Engineer: What surface of the target does the binder cover?

Analyst: A largely aromatic and aliphatic patch, formed by helices, strands and loops, on a nuclear transport factor 2 family protein from Rhodobacterales. Every structure and outcome here is computed, and none is measured in an assay.

Engineer: The target sequence is MTHPLPAPIAGYIEEDNAGGDTARWFAEDAEVRDEGSTHEGREAIATWKRAAHAAYDYRSAVTGVEPGAAEGQLIVTCHVTGSFPGGEVMLRYRFTLDDGLIARLEIAP

The starting nanobody, numbered sequentially rather than by an antibody scheme, is QVQLVESGGGLVQAGGSLRLSCAASGSILSTNPTGWYRQAPGKQRELVAAIIIYGVKIYADSVKGRFTLSRDNAKNTVYLQMNSLKPEDTAVYYCNVYDGRNYWGQGTQVTVSS

The two are predicted to dock like this:
Amino acid sequence: MTHPLPAPIAGYIEEDNAGGDTARWFAEDAEVRDEGSTHEGREAIATWKRAAHAAYDYRSAVTGVEPGAAEGQLIVTCHVTGSFPGGEVMLRYRFTLDDGLIARLEIAP
Amino acid sequence: QVQLVESGGGLVQAGGSLRLSCAASGSILSTNPTGWYRQAPGKQRELVAAIIIYGVKIYADSVKGRFTLSRDNAKNTVYLQMNSLKPEDTAVYYCNVYDGRNYWGQGTQVTVSS
């Protein structure tokens, strides 16, 4: 379980856990999809993350990493704990990397 | 300041269905953790279903497959569709939202007769 994460993914997770600005790890025209919602571009992604930090007190711990179906794609499984009902959830973060940045992030259970 | 109004409770025969609604002033149900809890007499309040981080929905094991949580952001309303109701589902159902602390509605009674 010592597979290193690519720098933009490790940086995103570390910054997210610190409550910081995660947008710099994304391509300028990157896309984030969660529960049917889509956030396009760094400004929308920053807004999405600020809303999450404001509404929740959470931390993501990586529990697994596997290659995705497409080249440049990784699926990172996280145990997410926080101030929401149930207090924890396992989420899959499907990252698509392009040119050293996150081009797409899809979040689902 | 946060006001939650539950509706849709009532008396229903086992196997029946009910749809609970929770309405709030403002947009808090679209931006914050929200869900449904229930409390039967003599028992602790327990989680039924919630929308949590990233819009992910979670359900108690006892209701999975029978209850469906949904949110209508335009109406600032959260719904709990309850199908295949059992006498064990009899309880007061509370809407909840978290915004630095928990806010609760007054509750709506669901009674499932055999």

How does it sit?

Analyst: Mainly on CDR2. Binder I52 and I53 lie against the target's Y56 and F84, while binder Y54 reaches target W48, L91 and I107. This is our template, the design each step is compared with until a better one replaces it.

Engineer: What do A50Y, Y54F and G55A in CDR2 do?

Analyst: They are computed to be neutral, so the template stays. Binder Y50 touches target P85 as alanine does, and A55 rests on target E35. F54 loses the hydrogen bond to target K49 but keeps the backbone bond with E35 and the packing on W48, L91 and I107, suggesting that the ring matters more than its hydroxyl.

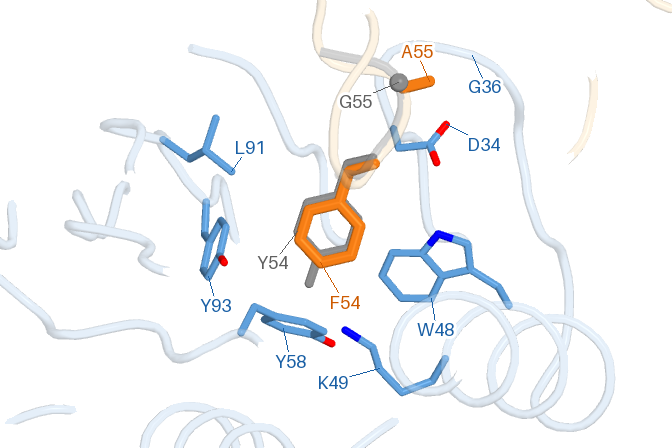
Y54F and G55A near target W48, K49 and L91, with old side chains gray, new ones orange and target residues blue. Dashes in these pictures mark polar contacts in a single prediction; the text counts only contacts that most of the models share.

Engineer: And I52M, also in CDR2?

Analyst: The modelled interface deteriorates sharply, leaving no reliable pose. Binder I52 packs against target F84, P85 and V89, with a backbone hydrogen bond to Y56. Methionine is hydrophobic too, so isoleucine's branched shape probably matters.

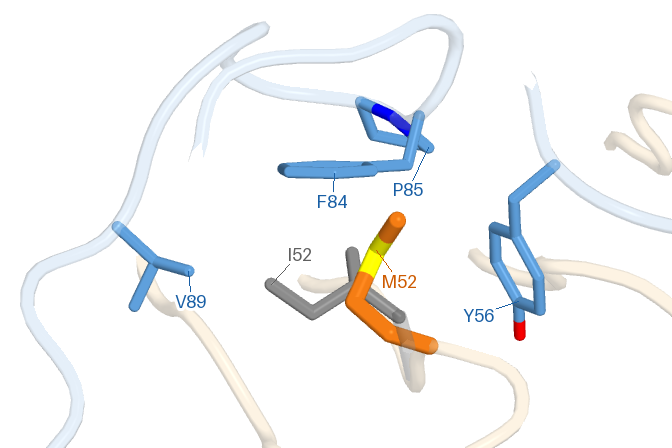
I52M laid onto the template's pose, beside target F84, P85 and V89.

Engineer: What about P33V in CDR1, with I52V and Y54N?

Analyst: That step is computed to be strongly unfavorable, and the binder's placement becomes uncertain. It alters a contact with target Y56, shortens the side chain against F84 and removes the ring against W48. No single replacement can be blamed.

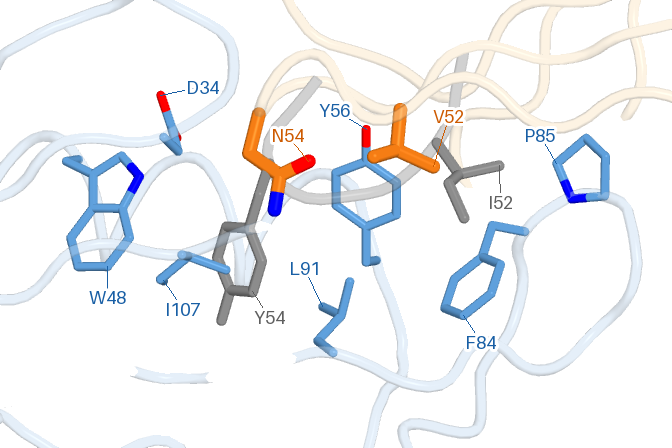
Y54N and I52V laid onto the template's pose, near target W48, F84 and L91.

Engineer: How do V56I, K57T and I58K fare, further along CDR2?

Analyst: The modelled interface deteriorates severely, with no dependable pose. In the template, binder V56 meets target L91 and P109, K57 has no consistent partner, and I58 grazes P85 and G86. Extra bulk or a charge beside nonpolar surface could be responsible.

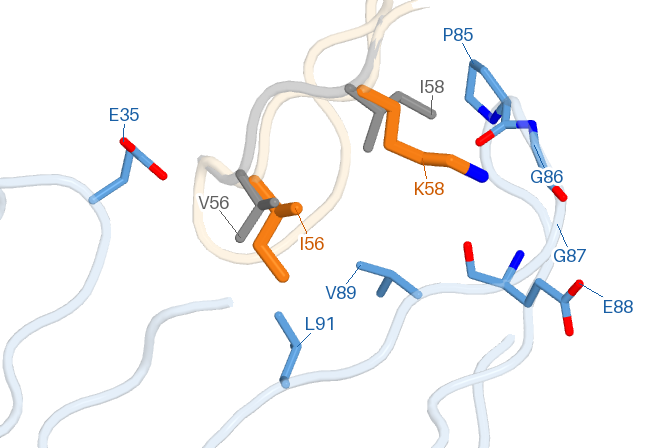
V56I and I58K laid onto the template's pose, near target P85, G86 and L91.

Engineer: And I58V by itself?

Analyst: It leaves the modelled interface about level, and the template stands. Valine brushes target P85 and V89 instead of P85 and G86. Such light contact apparently tolerates a smaller hydrophobic residue.

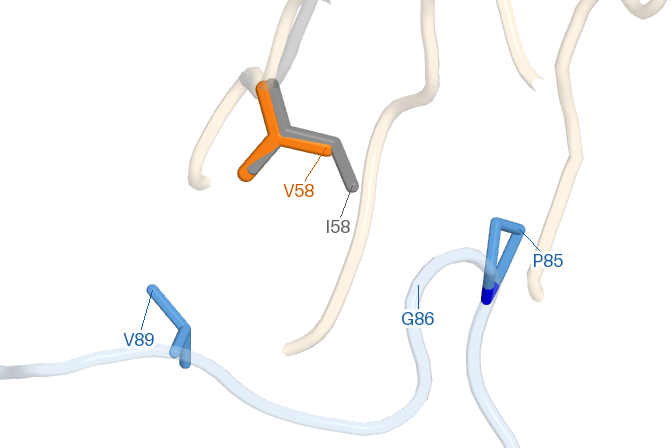
I58V beside target P85, G86 and V89.

Engineer: What comes of T31I in CDR1, with I53M and G55T?

Analyst: The combination is computed to be unfavorable. Binder I31 gains packing on target W48, A51 and A52, M53 extends to V80, V89 and L91, and T55 meets I107 and A108. However, binder Y54 loses its backbone bond with target E35. The added packing may displace the loop from that anchor.

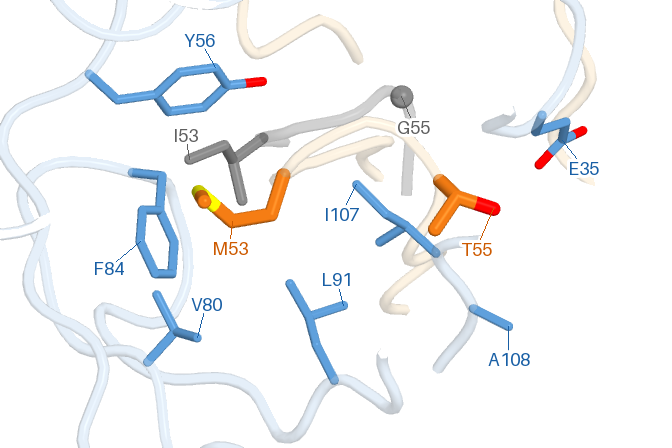
I53M and G55T among target E35, V80, L91 and I107.

Engineer: What does I52T do?

Analyst: The modelled interface deteriorates drastically, and no convincing pose emerges. Threonine keeps the branching but is shorter and polar, probably a poor match for target F84, P85 and V89.

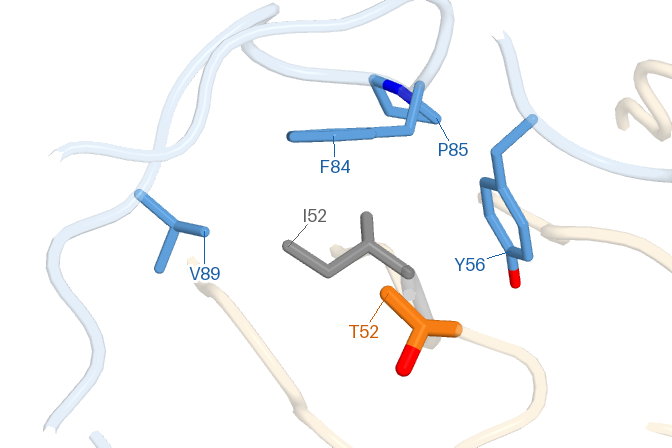
I52T laid onto the template's pose, beside target F84, P85 and V89.

Engineer: How about P33I, Y54D and G55Q?

Analyst: Together they are computed to be highly unfavorable, with no trustworthy placement. Aspartate would replace the binder's ring with a negative charge near target D34 and E35. That is a plausible cause, though the other replacements may contribute.

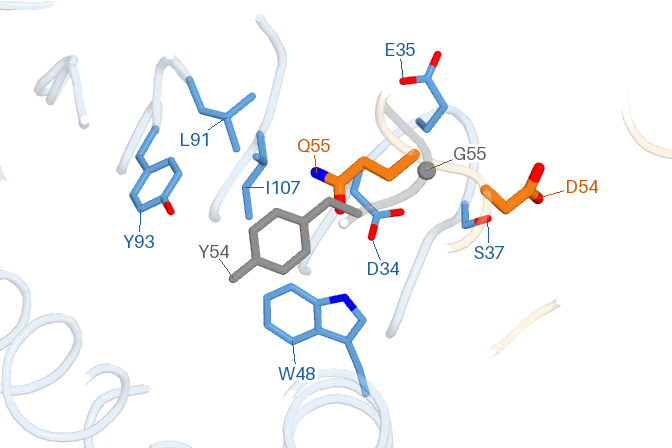
Y54D and G55Q laid onto the template's pose, near target D34, E35 and W48.

Engineer: And A50L, I52S and Y54F?

Analyst: The modelled interface deteriorates greatly, and the pose is unresolved. F54 is tolerated in the opening step, so suspicion falls on the small, polar serine facing target F84 and V89, although leucine beside P85 is not cleared.

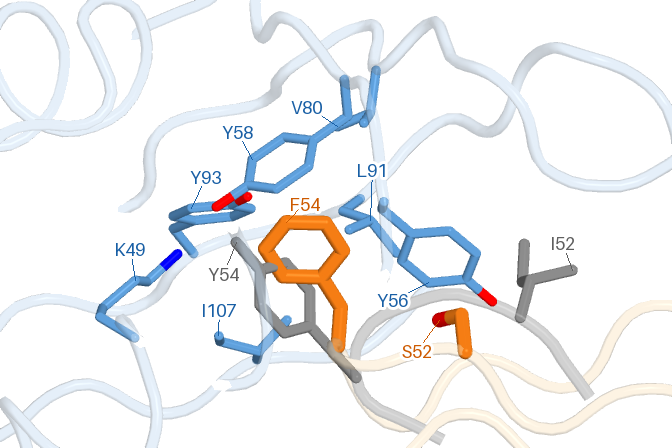
Y54F and I52S with target K49, Y56, L91 and I107.

Engineer: What happens with N32R in CDR1, plus I53V and Y54F?

Analyst: The step is computed to be neutral and is not carried forward. Binder R32 hydrogen-bonds to the backbone of target A54, and V53 keeps isoleucine's partners, target Y56, Y58 and F84. F54 again preserves the E35 backbone bond, so the main contacts survive.

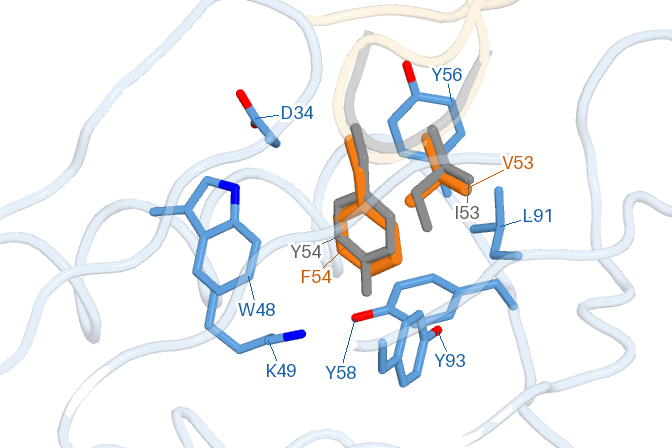
Y54F and I53V near target W48, Y56 and Y58.

Engineer: What about N32Y, P33D and A50W?

Analyst: The modelled interface holds about even, as does the template. Binder Y32 finds no stable partner, and D33 adds a hydrogen bond to target Y56. W50 touches only P85, which binder I52 stops packing against, so gains and losses may cancel.

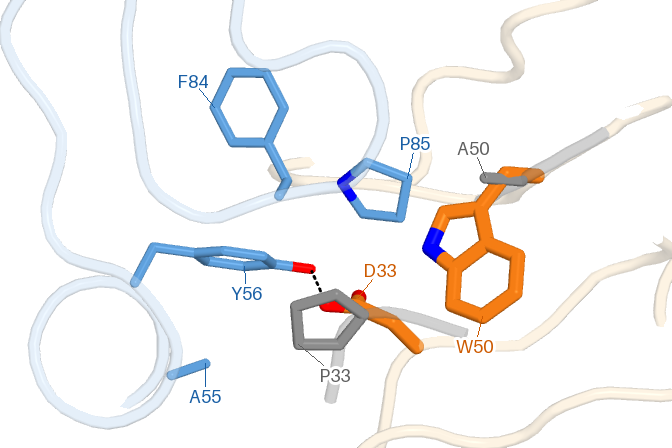
P33D and A50W near target Y56, F84 and P85.

Engineer: And Y54H alone?

Analyst: It is computed to be unfavorable. Histidine retains the backbone bond with target E35 and contact with W48 and I107, but loses D34, L91 and the hydrogen bond to K49. Since phenylalanine manages without that K49 bond, the smaller, more polar ring is the likelier problem.

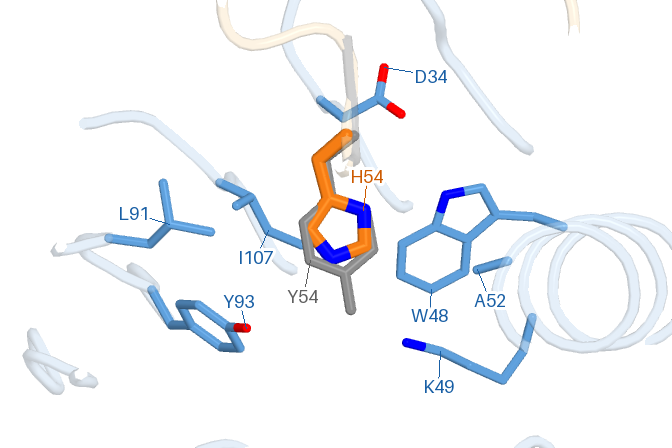
Y54H near target W48, K49, L91 and I107.

Engineer: What does I53P do?

Analyst: The modelled interface is essentially unchanged, so the template remains. Proline still packs on target Y56 and F84 while letting go of Y58. A compact nonpolar residue seems sufficient here.

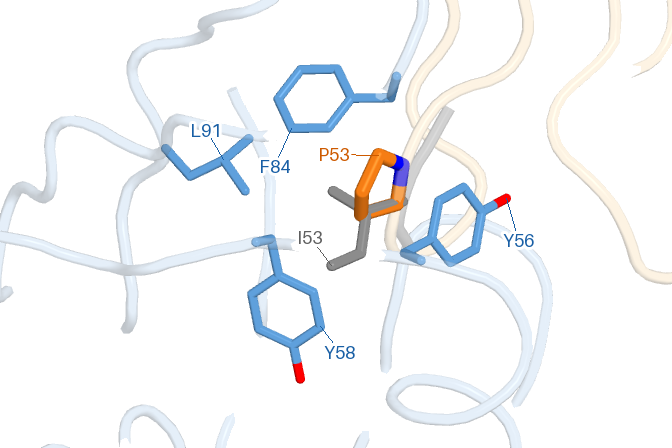
I53P beside target Y56, Y58 and F84.

Engineer: How do N32F and I53L fare with Y98L in CDR3?

Analyst: They are computed to be favorable and make the new template. Binder F32 packs on target A55. L53 gives up F84 but gains a backbone hydrogen bond to Y56. Position 98 shifts from skimming target A55 to skimming S83, F84 and P85. The gain cannot be assigned to one replacement.

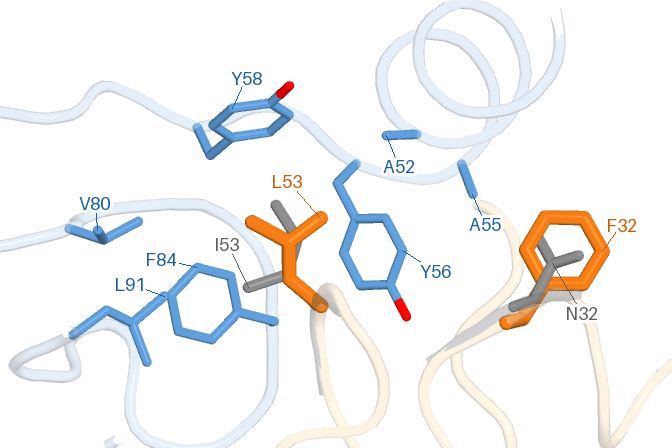
I53L and N32F near target A55, Y56 and Y58.

Engineer: What about Y54Q, G55N and V56L?

Analyst: The modelled interface deteriorates steeply, with no credible pose. The binder loses the ring against target W48, the glycine's flexibility beside E35 and the compact valine against P109. Any of these could matter.

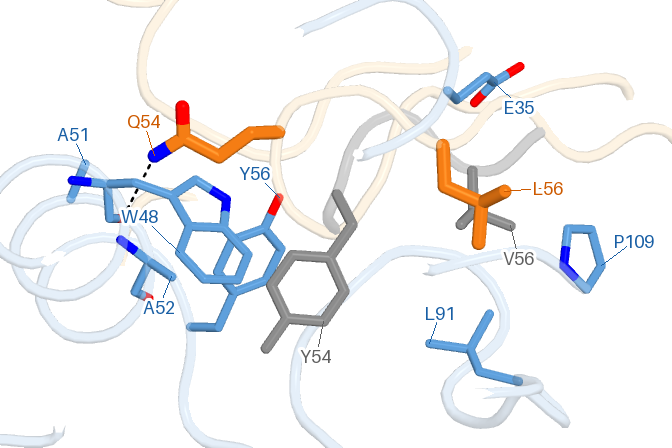
Y54Q and V56L laid onto the template's pose, near target W48, L91 and P109.

Engineer: And F32N, P33S and L53I?

Analyst: The modelled interface improves, and this becomes the template. Binder S33 hydrogen-bonds to target Y56 while touching P85, and I53 recovers F84. This outcome comes despite lost packing on target A55 and a lost hydrogen bond from binder Y54 to target Y58. Positions 32 and 53 are back to their starting residues, so the advance over the start rests on P33S and Y98L together.

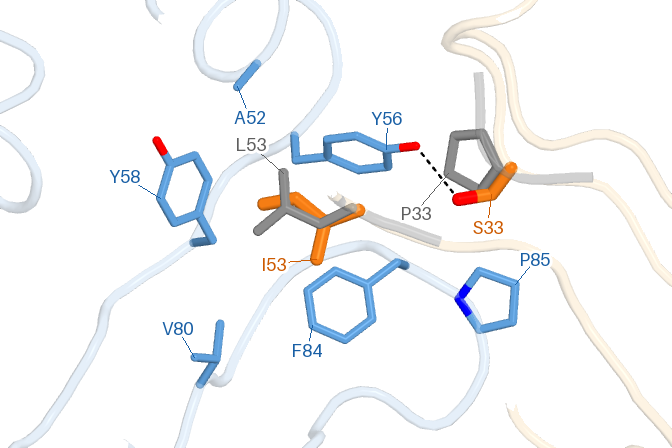
L53I and P33S among target Y56, Y58, F84 and P85.

Engineer: What does S33V do?

Analyst: It is computed to be favorable, and the template takes it up. Valine trades the hydrogen bond for packing across target Y56, F84 and P85, which probably suits these rings better. Binder L98 also settles on target Y56 and S83, and binder Y54 reaches Y93, although binder V56 leaves L91. The earlier setback involving P33V may therefore stem from its companion replacements.

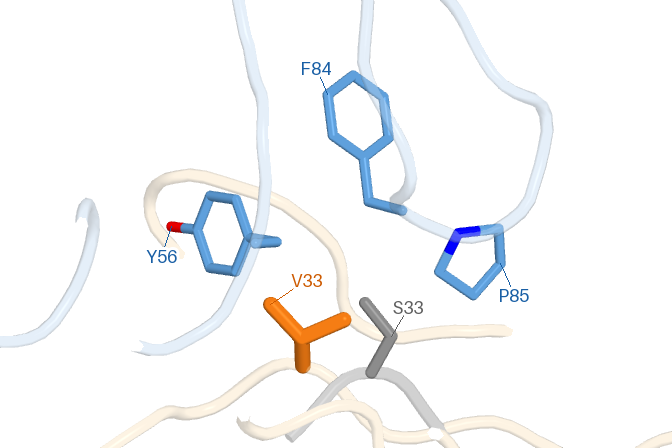
S33V beside target Y56, F84 and P85.

Engineer: And I53F?

Analyst: The modelled interface deteriorates heavily. Phenylalanine reaches target V89 and L91 but leaves Y58. Binder V33 loses target F84, and binder Y54 loses its hydrogen bonds with both E35 and K49. As with the methionine combination, a larger side chain here seems to push the loop off its anchor.

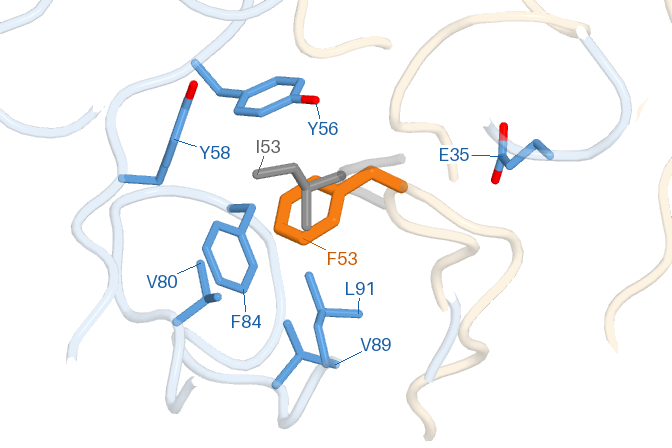
I53F among target E35, Y56, F84, V89 and L91.

Engineer: Which design is best overall?

Analyst: The template from the S33V step, which differs from the start by P33V and Y98L. Its modelled interface is much improved and confidently predicted, and includes a backbone hydrogen bond between binder G100 and target A55. Its sequence is QVQLVESGGGLVQAGGSLRLSCAASGSILSTNVTGWYRQAPGKQRELVAAIIIYGVKIYADSVKGRFTLSRDNAKNTVYLQMNSLKPEDTAVYYCNVLDGRNYWGQGTQVTVSS

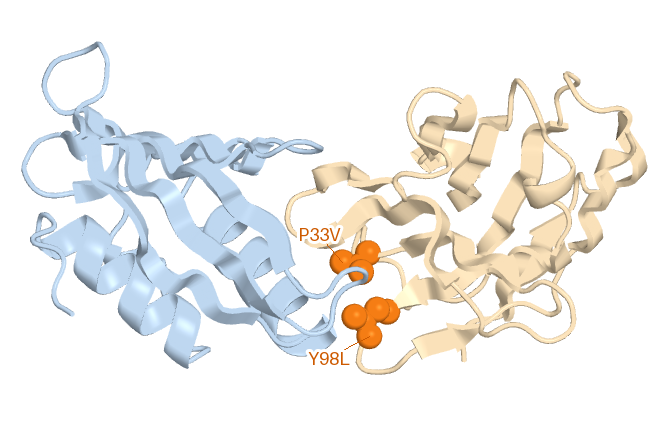
The final complex, with the target pale blue, the binder pale orange and side chains that differ from the start as orange spheres.

Engineer: So what does this target want from a binder?

Analyst: The predictions favor closely fitted hydrophobic side chains around target Y56, F84 and P85: valine at binder 33, isoleucine at 52 and a modestly sized nonpolar residue at 53. Leucine at 98 joins that cluster, though its effect is never isolated. Position 54 prefers tyrosine or phenylalanine against target W48, L91 and I107, with its backbone bonded to E35. Positions 32 and 50 appear permissive.

The predictions argue against replacing binder I52, putting a bulky ring at 53 or placing a smaller polar residue at 54. Binder V56 is also safest left alone, though it changes only in combinations. Above all, they disfavor extra packing that comes at the cost of the backbone bond to target E35.